# Mutating a nanobody against a diguanylate cyclase

The target was a diguanylate cyclase from Gammaproteobacteria: MNGKQIDNKAAVATCPAGDDKCTNISEVKRLQEEIKQLAALVRTDELTRLFNFRYFNQALSLEMERTRRSGPPTCLIMLDLDHFKAINDAYGHEAGNVVLGHISSLIRKTVRRLDIACRYGGEEFTIILPDTTLRQGVRFANRLRLIIENSPTKTSDALLGIEASFGVVVYTKGDQSTEKEFVEKVDSFLYLAKQEGRNKVCHTSFSDEDNSGSASKKLKIESTGSATS

The starting nanobody, numbered sequentially along its chain, was: QVQLQESGGGLVQAGGSLRLSCAVSGSSFIVASMGWYRQAPGKQREFVASITRGGRPNYRDSVKGRFTISRDNAKNTVYLQMNSLKPEDTAVYYCNAFVADNPLYEDVDQYWGQGTQVTVSS

A model of the two together, with the target as the first chain:
């Protein structure tokens, strides 16, 4: 809230001249509500109502700091809608906006209360998952991927099947990465997902300690459908 | 107790064809996307093809035009028709599927088969 301009004067919602311009008190309350609404727009993207890029950077820094101080890991997801340009080219930008709104609704319905979902760019979204391991984050990403895949977007002209590609990374206590480096890492896995066929999740390795010869740890890395079984 | 069973692998000459099948069995589940991965000796497992429940395929670039993925939702079975096979297609091919017990995918997991060997002789 940019409410610094409302500080001590706003706390006294009375006519300062003793004048009975009581309509001024109603106007102050109306303007205060308008300012509150505008402050929410500063943190959110107007089209999608997700948090915007500026808020993402602030929230990511806070969650990474929490991991450094407290220990629980922070998982970061970046996703991009597959072939979104082709949708705009075939059906127009208004249809593309309907797609973005629909996908944003699916994201909002899937995230938990403390998760932070943002529109990062045109058809790119990020999700910060506090207190979340890499394995949990990958499961979440695949859940969201399948929800998107099976929830076509209804536009005025067509029912559009939408797919998305995902990158997933985790920040753990002791990690030396900066926020910039952490974002670059998730972006590289998103890029890999696009190169390897799209409509998939690519992510960091679950653990490299398990590759050092400890047989008891292999099952933790590949808990679902692993070829090592 | 979801199980994936591959079949159809084998030995074939370069330029030949094979058709892989993978059936998902078990009780009370929804099979979402299905796909094929492969792993050659000493290499990482790599994506080959996938298909959505609605039938929309995706392919690795190196197999586009040669491989065709399809599925039969009534049988919960995915197929990979592999034509114009090359020695570099030699690998163990793994079926995978995403399976959930409800349409919201709250408990979705990825399952893998045991693999089927494909060997393409030069």
């Amino acid at each position: 809230m940019n409410g610094k301009q409302i500080d001590n004067k706003a706390a006294v919602a009375t006519c300062p001249a003793g004048d009975d311009k009581c309509t001024n008190i109603s106007e102050v309350k109306r303007l205060q509500e308008e300012i509150k609404q505008l402050a929410a727009l500063v943190r959110t993207d107007e089209l999608t109502r997700l948090f915007n890029f500026r808020y993402f950077n602030q929230a990511l820094s806070l969650e990474m700091e929490r991991t450094r101080r407290s220990g629980p890991p922070t998982c970061l997801i970046m996703l991009d809608l597959d072939h979104f340009k082709a949708i705009n080219d075939a059906y127009g930008h208004e249809a593309g906006n309907v797609v973005l709104g629909h996908i944003s609704s699916l994201i909002r319905k899937t995230v938990r209360r403390l998760d932070i979902a943002c529109r990062y760019g045109g058809e790119e979204f990020t999700i910060i998952l506090p207190d979340t391991t890499l394995r949990q984050g990958v499961r979440f990403a695949n859940r969201l991927r399948l929800i998107i895949e099976n929830s076509p977007t209804k536009t005025s002209d067509a029912l559009l099947g939408i797919e998305a590609s995902f990158g997933v990374v985790v920040y753990t206590k002791g990690d030396q990465s900066t926020e910039k480096e952490f974002v670059e890492k998730v972006d590289s896995f998103l890029y890999l997902a696009k190169q390897e066929g799209r409509n998939k999740v690519c992510h960091t390795s679950f653990s490299d300690e398990d590759n050092s010869g400890s047989a008891s740890k292999k099952l933790k890395i590949e808990s679902t459908g692993s070829a090592t079984s | 107790q979801v199980q994936l069973q591959e079949s159809g692998g084998g030995l074939v000459q370069a330029g030949g064809s094979l058709r892989l099948s993978c059936a998902v069995s078990g009780s009370s589940f929804i099979v979402a996307s299905m796909g094929w991965y492969r792993q050659a000796p000493g290499k990482q497992r790599e994506f080959v093809a996938s298909i959505t429940r609605g039938g929309r395929p995706n392919y690795r670039d190196s197999v586009k035009g040669r491989f065709t993925i399809s599925r039969d939702n009534a049988k919960n079975t995915v197929y990979l028709q592999m034509n114009s096979l090359k020695p570099e297609d030699t690998a163990v091919y793994y079926c995978n599927a995403f399976v959930a017990d409800n349409p919201l995918y709250e408990d979705v997991d990825q399952y893998w088969g045991q693999g089927t060997q494909v060997t393409v002789s030069s």

All structures and binding changes here were computed from models, and none was measured.

1. The thing to know about P103E with Q110E is that the pair was predicted to strengthen the interaction with the target. Neither of these CDR3 positions on the binder had a consistent target contact before or after, so the contacts did not explain the gain. Extra negative charge may have suited a target surface carrying R139, R143 and R145. This variant became the current lead.

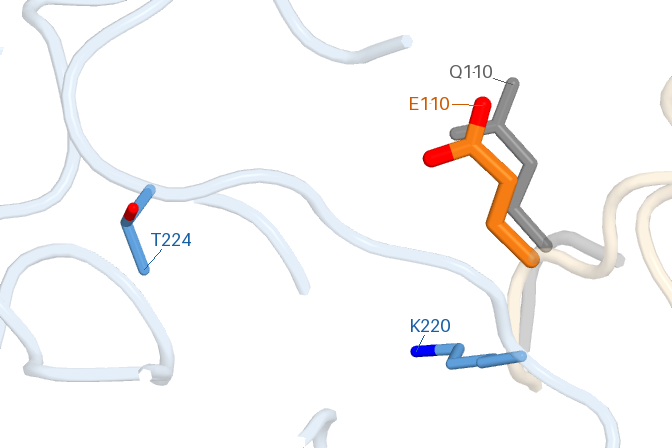
Q110E is shown with target K220 and T224, with the old side chain in gray, the new one in orange and target residues in blue. These views use one predicted model apiece and draw its polar contacts as dashes; some don't hold up in repeat predictions, and the text doesn't count them.

2. For the R56N plus Y105E variant, predicted affinity fell sharply relative to the current lead. Binder R56, in CDR2, had formed a salt bridge with target E163 and a hydrogen bond to the backbone of target E149. Binder Y105, in CDR3, had rested against target L146, I147 and N150. The variant could not be placed reliably on the target, and losing either the charge pair or the ring could have been responsible. Neither mutation was kept.

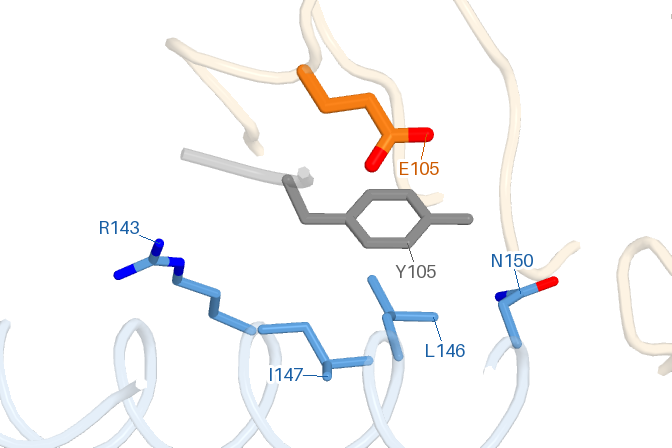
Y105E is overlaid on the earlier design's pose, beside target R143, L146, I147 and N150.

3. The R56A plus D109N variant's affinity was estimated to be far lower than that of the current lead. Each mutation removed the binder's half of a salt bridge: R56 had paired with target E163, and D109, in CDR3, with target R139. No dependable binding mode emerged. Neutralizing both probably cost too much electrostatic attraction, though their shares could not be separated, and both mutations were dropped.

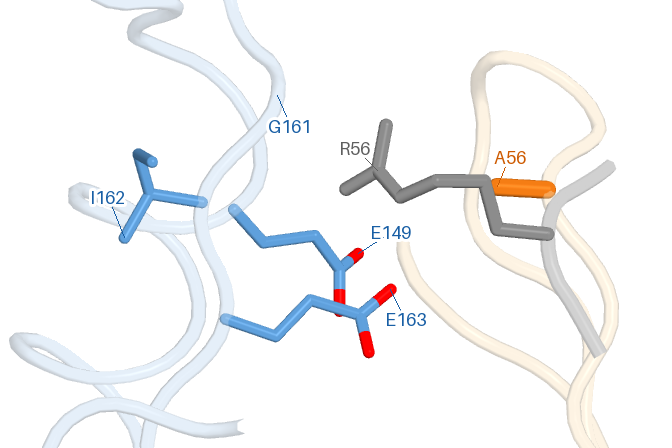
R56A is shown with target E149, G161, I162 and E163.

4. V108P, applied to the current lead, yielded a much looser binder in the model. This CDR3 valine had leaned against target R143, and with proline the nanobody's placement became uncertain. Proline restricts the backbone and lacks an amide hydrogen, so it may have distorted the loop as well as changing the local fit. Valine stayed.

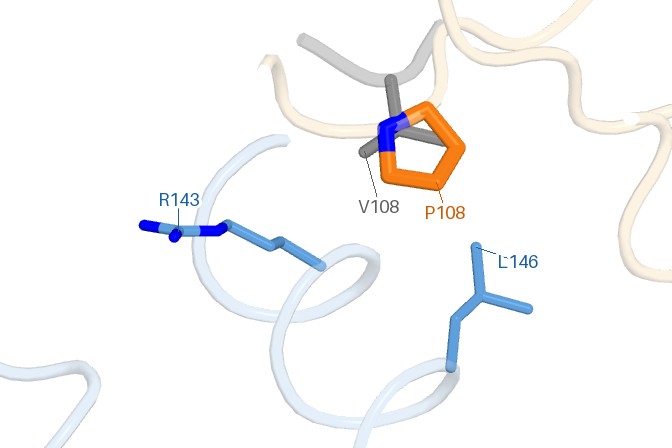
V108P is overlaid on the earlier design's pose, next to target R143 and L146.

5. The N58I plus Y111F variant was expected to bind far less strongly. Binder N58, in CDR2, had touched target G197, while binder Y111, in CDR3, had lain against target L219. Both mutations removed polar groups, but neither original residue had shown a hydrogen bond to the target in the current lead. With no trustworthy complex to inspect, the cause remained unclear, and the pair was discarded.

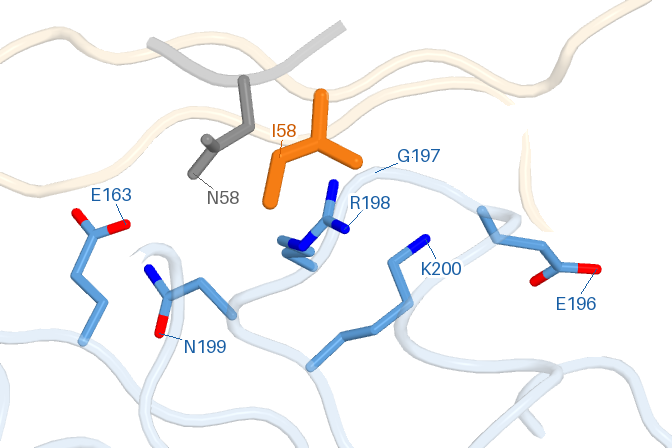
N58I is shown with target E163 and the stretch from E196 to K200.

6. N58R together with Y105F strengthened the predicted interaction. The longer binder R58 hydrogen-bonded to the backbone of target G197 and R198, a natural job for arginine's donor groups. Binder F105 still covered target L146, I147 and N150, although the tyrosine's hydrogen bonds were gone, suggesting that the ring mattered more than the hydroxyl. As the nanobody repositioned, its L104 backbone and E106 side chain engaged target R143, and its F98 met target R145. Binder F47 lost contact with target E196, and binder R56 sat less snugly against target E163. Both mutations entered the current lead, with neither separately creditable.

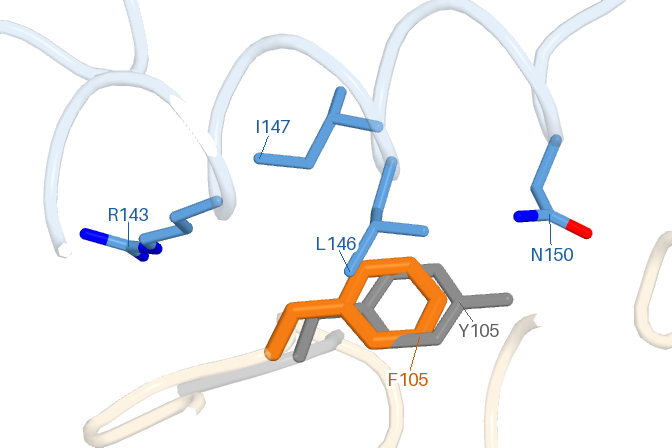
Y105F is shown with target R143, L146, I147 and N150.

7. For the T52N plus V108T variant, computed affinity dropped steeply. At CDR2 position 52, asparagine met target E149 much as threonine had. Binder V108, however, had nestled against target N142, R143 and L146, with a backbone hydrogen bond to target R139, and threonine only grazed that patch. The links from binder L104 and E106 to target R143 also disappeared. A hydroxyl probably suited this spot less well than a methyl, although T52N could have contributed. Neither was retained.

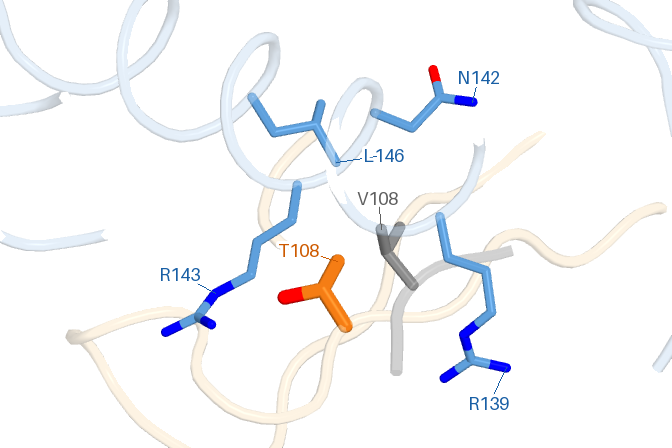
V108T is shown with target R139, N142, R143 and L146.

8. The V108L variant's affinity was estimated to be lower than that of the current lead. Leucine preserved the contacts with target N142, R143 and L146 but lost the backbone hydrogen bond to target R139. The binder shifted, separating its A32 from target L146 and breaking its E106 salt bridge with target R143. Hydrophobicity alone was apparently insufficient, and the more compact valine stayed.

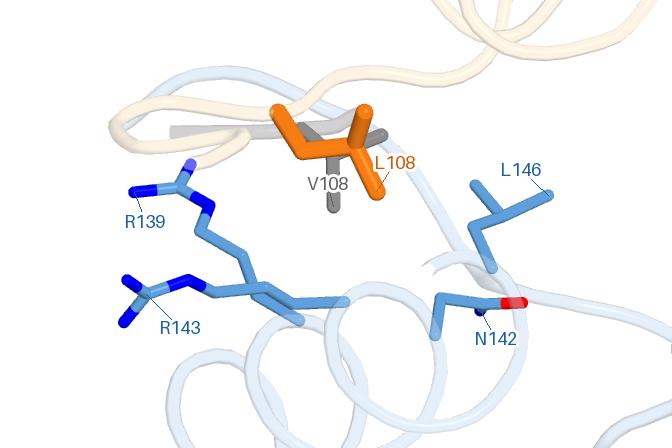
V108L is shown with target R139, N142, R143 and L146.

9. E110I, on its own, yielded a binder predicted to be much looser. Binder E110 had no persistent target partner, yet the isoleucine variant gave no convincing complex, so direct contacts offered no explanation. Glutamate may have helped through longer-range attraction, or a branched hydrophobic residue may have disturbed CDR3. The current lead kept E110.

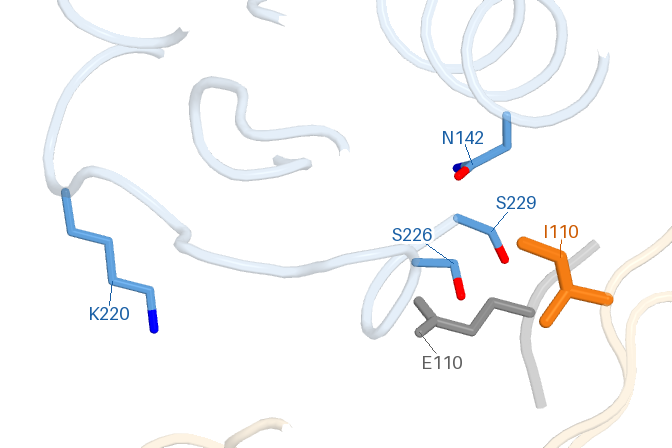
E110I is shown with target N142, K220, S226 and S229.

10. The S33H plus F105T variant probably bound far less strongly, according to the model. Binder S33, in CDR1, had only brushed target R145, L146 and E149, whereas binder F105 had lain across target L146, I147 and N150. The variant's position on the target was unresolved. Histidine might have crowded the interface, and threonine was probably too small to replace the ring. Both were set aside.

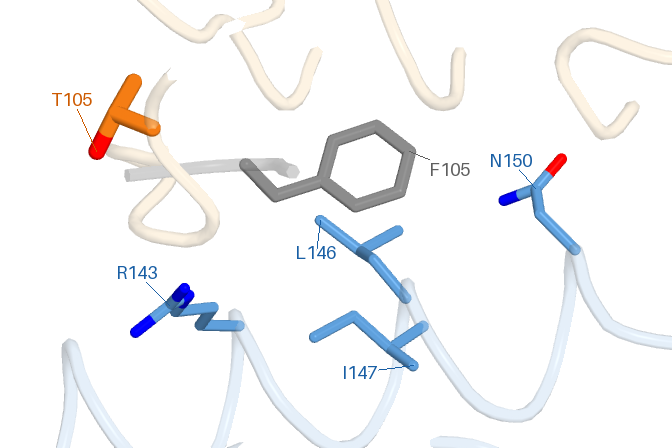
F105T is overlaid on the earlier design's pose, beside target R143, L146, I147 and N150.

11. The thing to know about F105I is that it greatly weakened the modelled interaction by itself. With the ring that had covered target L146, I147 and N150 gone, no reliable arrangement was found. Because isoleucine is also hydrophobic, this suggested that the patch needed the reach and flat face of an aromatic ring. Phenylalanine was retained.

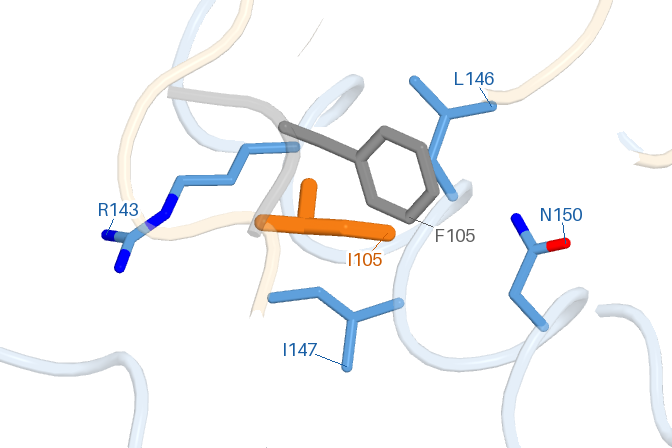
F105I is shown with target R143, L146, I147 and N150.

12. For the R56Y plus E110D variant, predicted affinity fell. Binder R56 had supplied a salt bridge to target E163 and a hydrogen bond to the target E149 backbone, but tyrosine found no lasting partner and the nanobody moved. Binder position 110 kept its charge and still lacked a regular contact. That made the missing arginine the likelier cause, without isolating it. The current lead was unchanged.

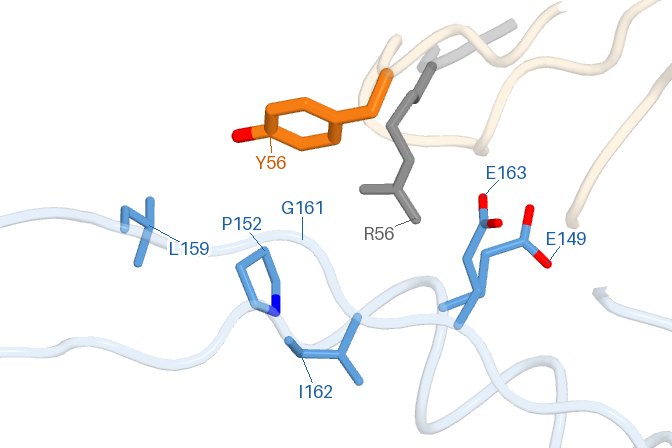
R56Y is shown with target residues including E149, P152 and E163.

13. The S33D variant's affinity was estimated to be higher than that of the current lead. Where serine had made only glancing contact, aspartate formed a salt bridge with target R145. It also sat near the like-charged target E149, but the attraction apparently outweighed that repulsion. The binder settled differently, bringing its R58 against target G197 and taking its F98 off target R145. S33D was carried forward.

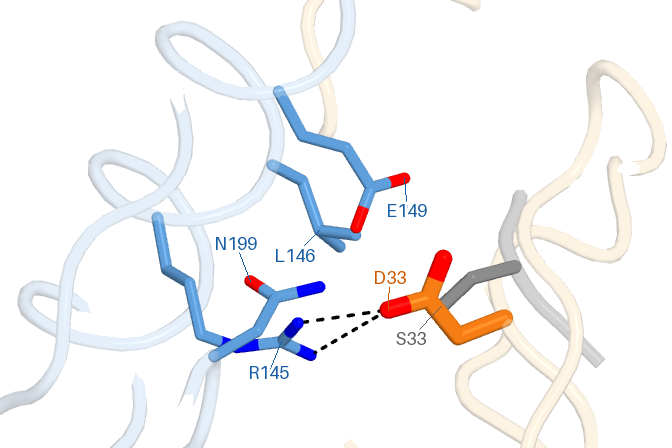
S33D is shown with target R145, L146, E149 and N199.

14. D101P and L104N, applied together, yielded a tighter binder in the prediction. Binder position 101 had no stable target contact as either residue. Position 104 kept its hydrogen bond to target R143, made through the binder's backbone and so not reliant on leucine. The binding orientation changed, but these contacts did not account for the gain. Proline may have stiffened CDR3 in a useful shape, or asparagine may have suited the loop better. Both joined the current lead.

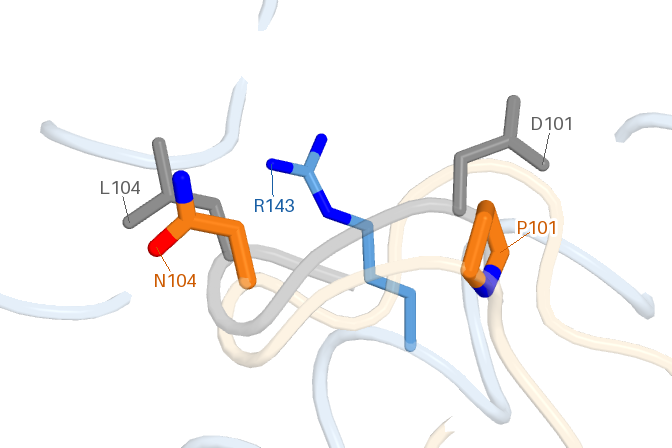
L104N and D101P are shown with target R143.

15. The R53Q plus F105W variant was expected to bind much less strongly. CDR2 position 53 only skimmed target E149 and N150 either way. Binder F105 had fitted against target R143, L146, I147 and N150, while tryptophan held on to N150 alone. The nanobody shifted, losing the hydrogen bonds from its R58 to target G197 and from its N104 to target R143. An oversized ring seemed the best explanation, though R53Q was not tested separately. Neither was kept.

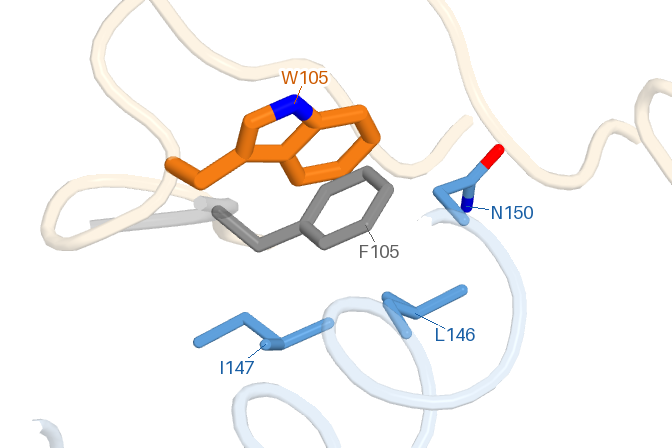
F105W is shown with target L146, I147 and N150, with the old binder overlaid on the new pose.

16. F98H weakened the computed interaction with the target. This CDR3 phenylalanine had contacted target N142 and L146. Histidine stayed against N142 and hydrogen-bonded to target N142 and R145, but gave up L146. Binder framework residues Y37 and F47 gained contacts, while binder V108 lost its backbone bond to target R139. The new polar contacts apparently did not repay these losses, perhaps because polar groups must shed water before they pair. F98 stayed.

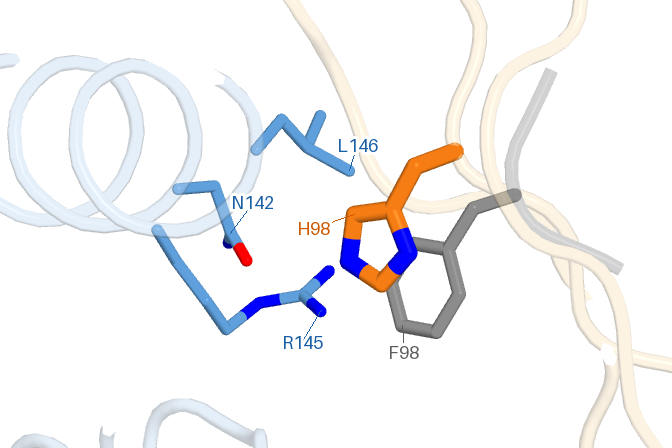
F98H is shown with target N142, R145 and L146.

17. For the F105Q plus D107W variant, modelled affinity fell far below that of the current lead. Glutamine removed the binder's ring from target R143, L146, I147 and N150. Tryptophan replaced a CDR3 aspartate that had only lightly touched target R139, adding bulk and removing negative charge. No well-defined complex resulted. The ring's loss was a plausible cause, given F105I, but D107W may have added to it. Both were dropped.

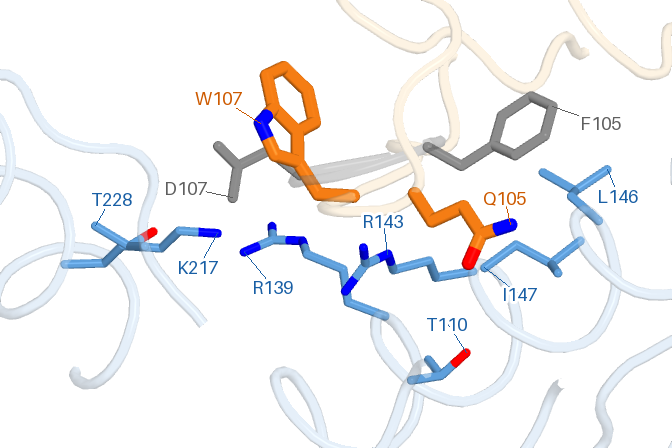
F105Q and D107W are overlaid on the earlier design's pose, with target residues including R139, R143, L146 and I147.

The best design overall was variant 14, which carried S33D, N58R, D101P, P103E, L104N, Y105F and Q110E and was predicted to bind far better than the starting nanobody.

Its sequence was: QVQLQESGGGLVQAGGSLRLSCAVSGSSFIVADMGWYRQAPGKQREFVASITRGGRPRYRDSVKGRFTISRDNAKNTVYLQMNSLKPEDTAVYYCNAFVAPNENFEDVDEYWGQGTQVTVSS

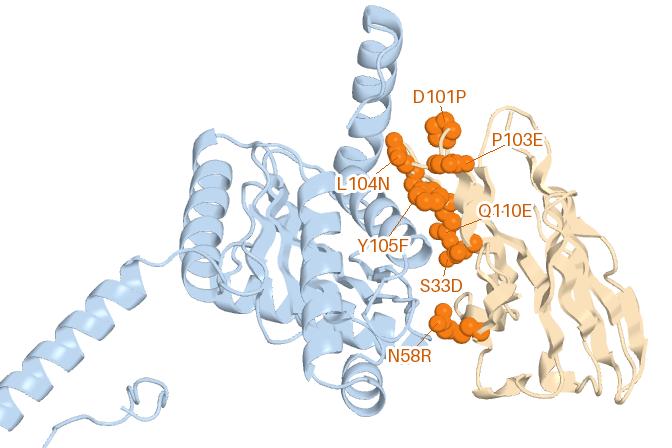
The final complex is shown with the target in pale blue, the binder in pale orange and the side chains that differ from the start as orange spheres.

Against the target's helical face from R139 to N150, the predictions favored closely fitted hydrophobic side chains. Binder position 105 did best with a single aromatic ring over target L146 and I147. Isoleucine was very costly alone, as were glutamate, threonine, glutamine and tryptophan in paired mutations. Binder position 98 preferred phenylalanine to histidine beside target L146, and position 108 preferred compact valine to leucine, proline or, in a pair, threonine.

Around that core, the predictions favored complementary charges: binder D33 facing target R145, binder D109 facing target R139, and binder R56 and R58 facing target E163, with R58 also bonding to the target G197 backbone. The backbone of binder N104 and V108 added hydrogen bonds to target R143 and R139, respectively, so CDR3's shape probably mattered too.

The changes to avoid, by these predictions, were resizing the core side chains or making them polar, and placing isoleucine at binder position 110 despite its lack of a direct partner. Removing the salt-bridging residues also looked risky, since every variant without binder R56 fared worse, although each carried a second mutation.